# Substitutions in a nanobody directed at a UBX domain

The target was the UBX domain of Xenopus tropicalis UBX domain-containing protein 1: KEYDQCRIQVRLLDGSALSQTFRAREQLAAVRLYVELNWPGGAPGPFNLLTSFPRRVFTEEDMEKPLQELGLVPSAVLIV

The starting binder was a nanobody (VHH): QVQLVESGGGMVQPGGSLRLSCAASGFTFSTLAMAWVRRAPGKGPEWVSTIHLGGGRAYYADSVKGRFTISRDNAKNTLYLQMNSLKPEDTALYYCARYGRGSASISSESFKYWGQGTQVTVSS

A model of the two together, with the target as the first chain:
């Protein structure tokens, strides 16, 4: 079954989380942008996006890749 | 109220350069990502470029990569687009646009806030 959407949750350093639905073909950069726009009090500085299982730190090369290529569809939890 | 005012357009020959500016007011410019969008004659909006809040990250449509450079000066609340090696296909009305906090796309965003646009015409 192919999915056209992806639900992403991003857990922030203070224990809170941001959630948003993206198109499956959307770039990971859109997730990073969403986090920057919605971080309570503003992002404290540069940050990475990570998964925890398997543990992976996404690189700048990953930012232009579609979420489906990165294995994040139909849903994923990311960590900053 | 949110205002975005574009300037710097004009007529130029193929191969030429122009620098567009967008003066922003009515919101905290430094906290929001910005984009340039263009509308060619008879066509719908086409995303051109996006720049992140601090100006350190930018994305470009394939049709303009290597020729256009987006930048911002958060102290002056101004967004820029440097356009080099211009082609007739770049002829369009260019708009400055602001992302909303609920944005879920870089290139396919349906922008709520736009300026009135500045015309760029590239012809022999």
């Amino acid at each position: 079954k192919e999915y056209d959407q992806c639900r992403i949750q991003v857990r922030l350093l203070d224990g809170s989380a941001l959630s948003q639905t993206f198109r499956a073909r959307e770039q990971l950069a859109a997730v990073r942008l969403y986090v920057e726009l919605n971080w309570p009090g503003g992002a404290p500085g540069p940050f990475n996006l990570l998964t925890s299982f398997p543990r992976r730190v996404f690189t700048e090369e990953d930012m232009e890749k579609p979420l489906q290529e990165l294995g994040l569809v139909p849903s994923a939890v990311l960590i900053v | 109220q949110v205002q975005l005012v574009e300037s710097g357009g004009g007529m130029v020959q193929p191969g030429g350069s122009l620098r567009l500016s967008c003066a922003a007011s009515g919101f905290t410019f430094s906290t929001l990502a910005m984009a340039w969008v263009r509308r060619a004659p008879g066509k719908g909006p086409e995303w051109v470029s996006t720049i992140h809040l601090g100006g350190g990250r930018a994305y470009y449509a394939d049709s303009v990569k290597g020729r256009f450079t987006i930048s911002r000066d958060n102290a002056k609340n101004t967004l820029y687009l440097q356009m080099n090696s211009l082609k007739p296909e770049d002829t369009a009305l260019y708009y400055c646009a602001r992302y909303g906090r609920g944005s879920a796309s870089i290139s396919s965003e349906s922008f709520k806030y736009w300026g009135q646009g500045t015309q760029v015409t590239v012809s022999s």

The site centred on a helical surface of the target formed by A29, A30, R32, L33, E36, L37 and N38. The binder's CDR1 and CDR2 loops lay against it, while CDR3 also reached target Q20 and F22 on a strand and E26 in a loop. Target E60 and E64 formed salt bridges with the binder. Residues are numbered sequentially along each chain, not by an antibody scheme. Nothing was measured: all structures and effects on binding were computed.

1. The substitution A104L enlarged a CDR3 alanine that rested on target Q20 and F22. The variant scored level with the starting design, which remained the parent, meaning the best design so far. Leucine kept both contacts and also reached target Y34, so there seemed to be room for a larger side chain but little to gain from filling it.

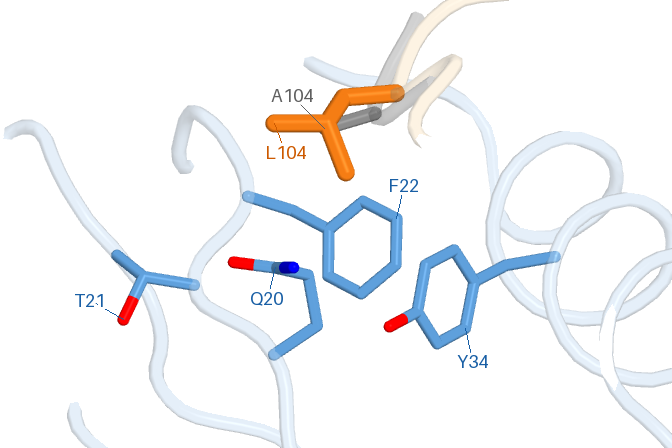
A104L is shown with target Q20, T21, F22 and Y34, the old side chain in gray, the new in orange and the target residues in blue. Throughout, dashed lines are the polar contacts of just the one model drawn; the text follows the consensus of the predictions, so the two can differ.

2. S105K put lysine in place of a CDR3 serine that hydrogen-bonded to target E26. It scored below the parent. No reliable binding pose emerged, so the contacts offered no explanation, although a positive charge beside a glutamate was evidently not enough.

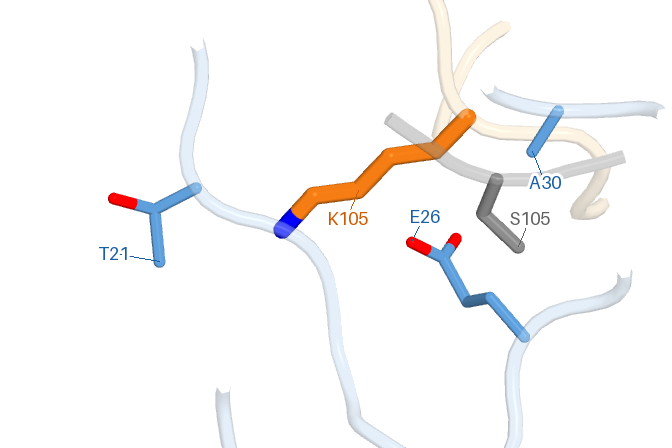
S105K is shown with target T21, E26 and A30.

3. In CDR2, L53K replaced a leucine lying against target E36. This variant also scored below the parent. Lysine could in principle pair with the glutamate, but the complex was too uncertain to show whether it did.

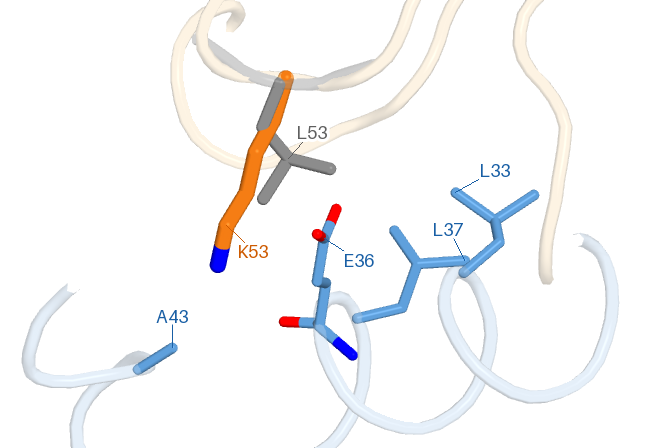
L53K is laid onto the parent's pose beside target L33, E36, L37 and A43.

4. L32Y exchanged a CDR1 leucine that only grazed target L37 for tyrosine. The variant scored above the parent and took its place. Tyrosine made equally marginal contact with L37, leaving the gain unexplained by the interface.

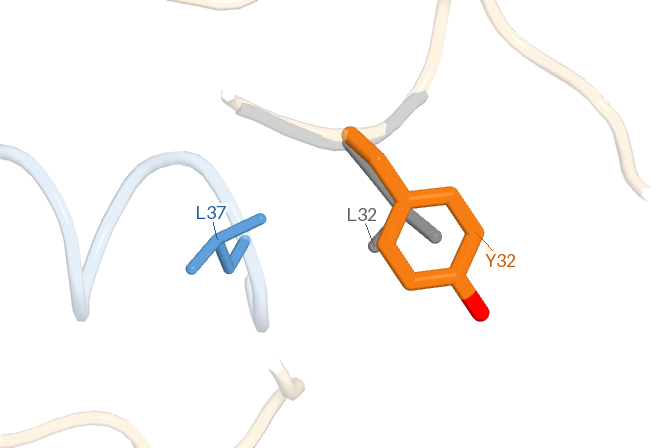
L32Y is shown beside target L37.

5. R57Y replaced a CDR2 arginine that formed a salt bridge with target E60 while pressing against the like-charged target R32. The result scored far below the parent, with no dependable pose. Losing the salt bridge may have outweighed any relief from repulsion in this background.

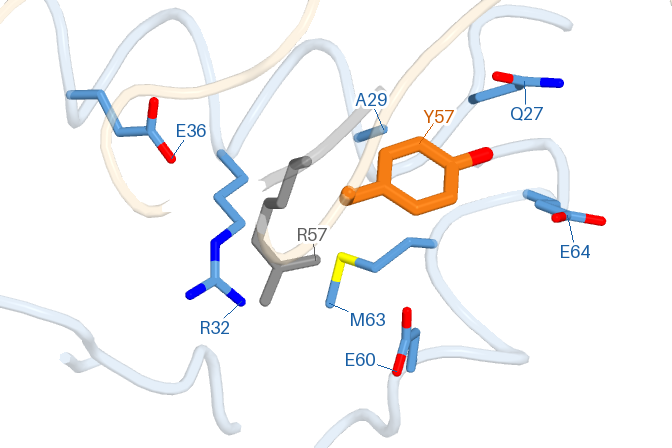
R57Y is shown among target Q27, A29, R32, E36, E60, M63 and E64.

6. S105N substituted an amide side chain for the serine bonded to target E26. It scored below the parent. Asparagine merely brushed target R23, E26, A30 and L33, and the backbone of binder I106 also lost a hydrogen bond to E26. Polarity alone apparently could not reproduce the serine's geometry.

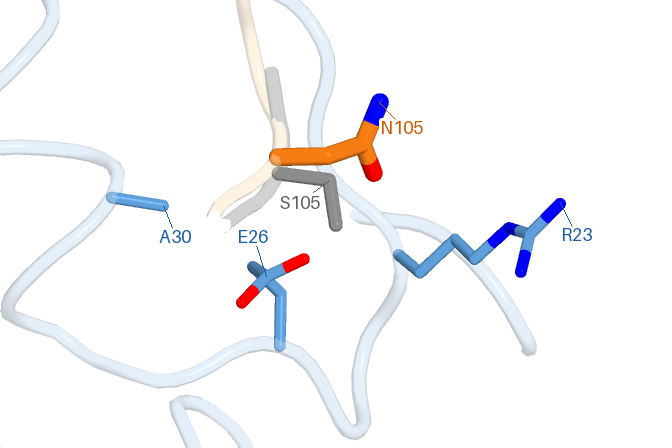
S105N is shown with target R23, E26 and A30.

7. S105L replaced the same partner of target E26 with leucine. This variant scored far below the parent and could not be placed on the target with confidence. A leucine side chain cannot donate a hydrogen bond, and its nonpolar bulk probably suited the carboxylate poorly.

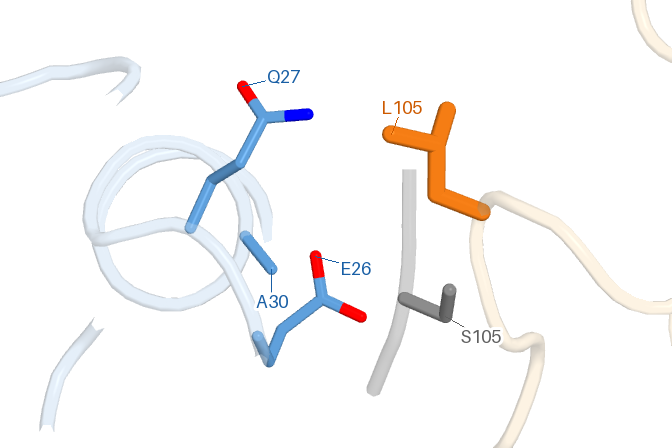
S105L is laid onto the parent's pose beside target E26, Q27 and A30.

8. A104G removed the methyl group that lay on target Q20 and F22. The variant scored below the parent. Glycine made only glancing contact with target F22, E26 and A30, suggesting that at least a small side chain was needed for packing, though added loop flexibility may also have mattered.

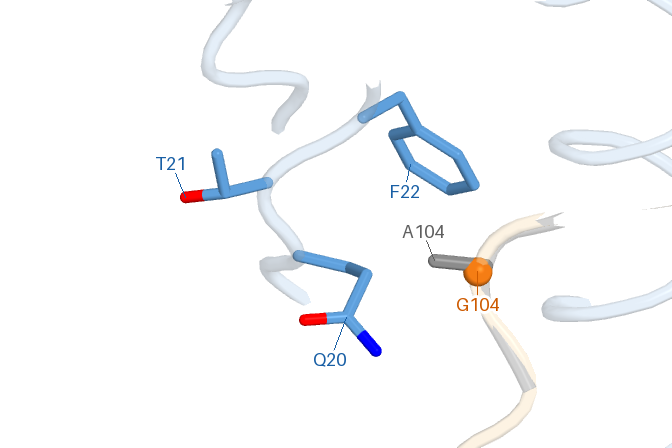
A104G is shown with target Q20, T21 and F22.

9. Y99F and S105K were made together, altering the CDR3 tyrosine that rested on target L33 and the serine bonded to target E26. The pair scored far below the parent and gave no trustworthy pose. S105K had already been unfavorable alone, and the effect of removing the tyrosine hydroxyl could not be separated from it.

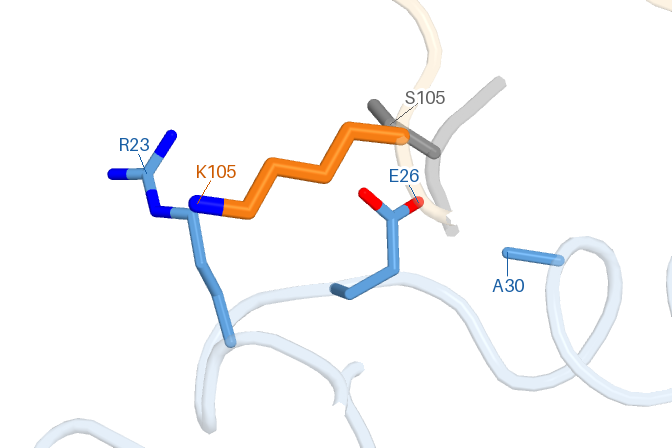
S105K is laid onto the parent's pose beside target R23, E26 and A30.

10. L53G removed the leucine side chain lying against target E36, while A104S added a hydroxyl to the alanine on target Q20 and F22. Together they scored above the parent, and both were carried forward. The G53 backbone now hydrogen-bonded to target E36, and S104 preserved the alanine's packing. A backbone donor plausibly suited the glutamate better than a hydrocarbon did, but neither substitution was tested alone.

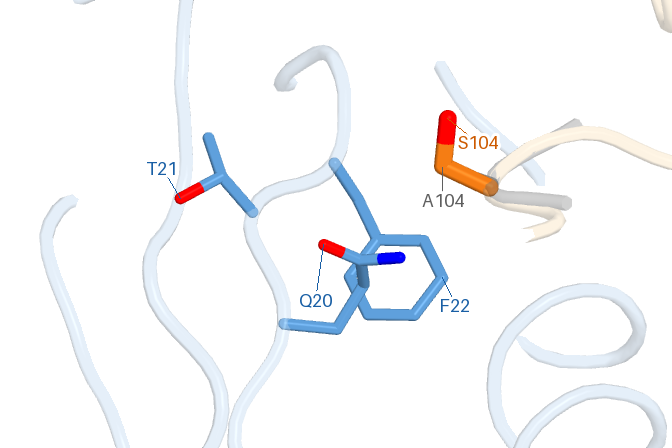
A104S is shown with target Q20, T21 and F22.

11. S105K was applied to the new parent, in which the serine still bonded to target E26. It scored far below that parent, again without a reliable pose. Lysine was perhaps too long for a position that accommodated a short hydroxyl side chain.

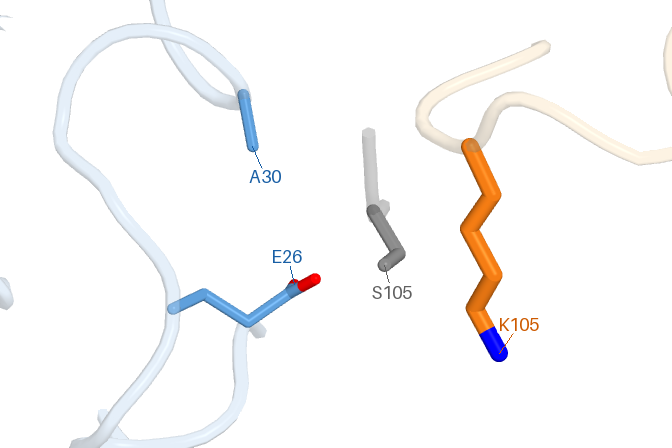
S105K is shown with target E26 and A30.

12. R101I replaced a CDR3 arginine that hydrogen-bonded to the backbone of target L37 and, through its own backbone, to target N38. The variant scored far below the parent, and its placement was uncertain. Isoleucine lacks both the reach and the donor groups of arginine, so loss of the bond to L37 was a likely cause.

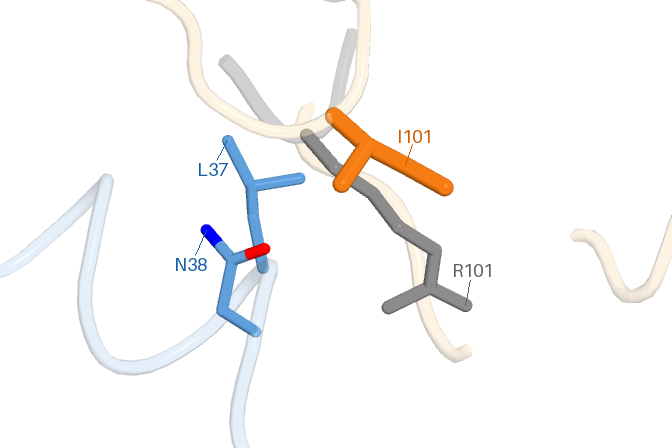
R101I is laid onto the parent's pose beside target L37 and N38.

13. R57Y was repeated, now alongside binder G53 and S104, with the arginine still paired to target E60 and close to target R32. This time it scored above the parent and was retained. Tyrosine lay against target R32 and P46 and hydrogen-bonded to the backbone of target F47. These contacts, with the repulsion removed, probably repaid the lost salt bridge. The contrast with variant 5 implied that the benefit depended on L53G, A104S or both.

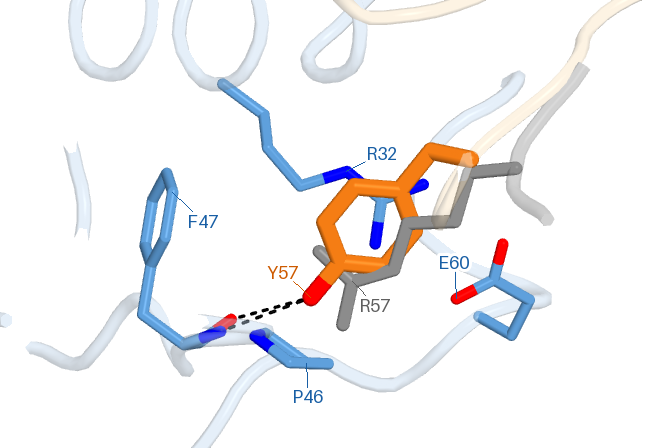
R57Y is shown with target R32, P46, F47 and E60.

14. Y59N shortened a CDR2 tyrosine that, in this parent, packed against target A29 and R32 and hydrogen-bonded to R32. It scored far below the parent. Asparagine retained only a faint contact with A29, presumably lacking the length and flat surface to engage the arginine.

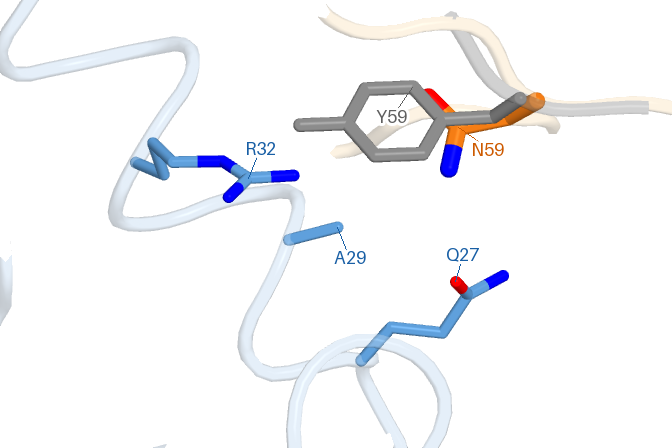
Y59N is shown with target Q27, A29 and R32.

15. H52F was combined with S105N. The CDR2 histidine had lain against target R32, L33 and E36 and hydrogen-bonded to E36, while the serine had bonded to target E26. The combination scored below the parent. Phenylalanine kept the packing without the hydrogen bond, and asparagine only skimmed target R23, E26, A30 and L33. Elsewhere, binder Y59 gained contact with target M63, but binder A33 and Y57 parted from target L33 and P46, respectively, and the binder S103 backbone lost its bond to target Q20. Depriving the glutamates of these donors may have been costly, though the share due to H52F was unknown.

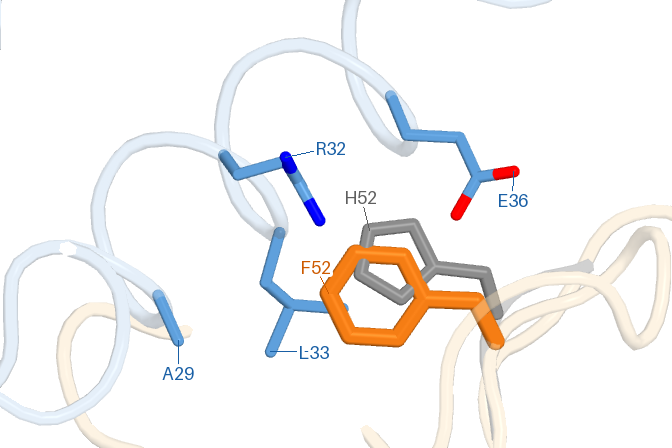
H52F is shown with target A29, R32, L33 and E36.

16. Y57M put a flexible methionine in place of the tyrosine touching target R32, P46 and the F47 backbone. The variant scored far below the parent. Methionine kept only the contact with R32, and the backbone bond from binder S103 to target Q20 disappeared. An uncharged side chain therefore seemed insufficient without the ring and hydroxyl.

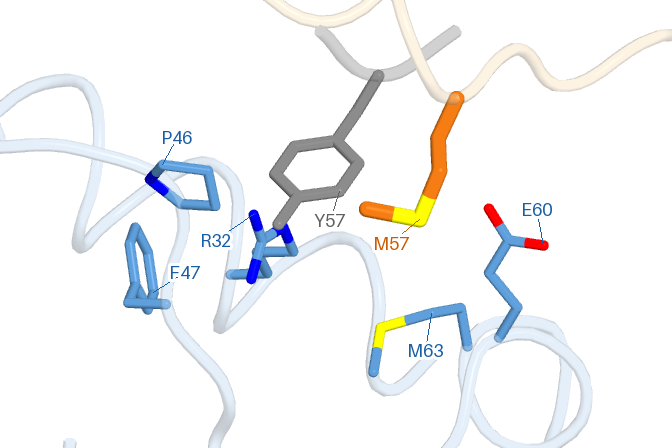
Y57M is shown with target R32, P46, F47, E60 and M63.

The best design was variant 13, which carried L32Y, L53G, R57Y and A104S. It scored far above the start and had a confidently predicted interface.

Its sequence was: QVQLVESGGGMVQPGGSLRLSCAASGFTFSTYAMAWVRRAPGKGPEWVSTIHGGGGYAYYADSVKGRFTISRDNAKNTLYLQMNSLKPEDTALYYCARYGRGSSSISSESFKYWGQGTQVTVSS

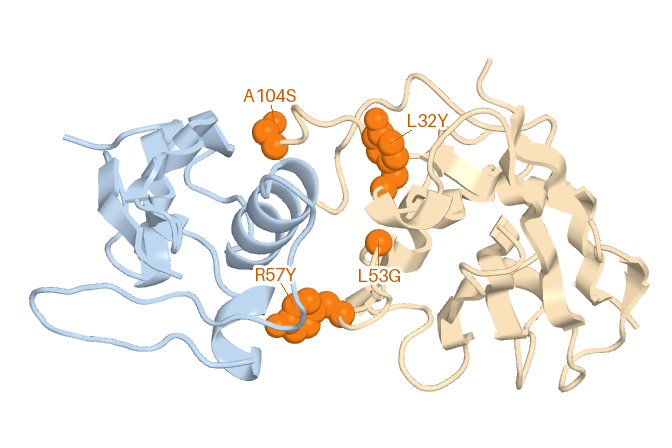
The whole final complex is shown with the target in pale blue, the binder in pale orange and the side chains that differ from the start as orange spheres.

The predictions favored a binder that covered the target's helical surface and placed hydrogen bonds precisely around it. Binder A33, Y99 and I106 converged on target L33, while Y57 and Y59 set aromatic rings and hydroxyls around target R32. Tyrosine at 57 was favored only once G53 and S104 were present, and the preference for binder Y32 remained unexplained. Binder H52 and the G53 backbone bonded to target E36, and framework K65 paired with target E64.

In CDR3, the predictions favored arginine at 101 to reach the target L37 backbone, a small side chain at 104 against target Q20 and F22, and serine at 105 for target E26. The backbones of binder G102 and S103 also held target Q20. The predictions disfavored isoleucine at 101, glycine at 104, every larger residue tried at 105, the nonaromatic replacements tried for Y57 and Y59, and lysine at 53 or 105 despite the neighboring target glutamates.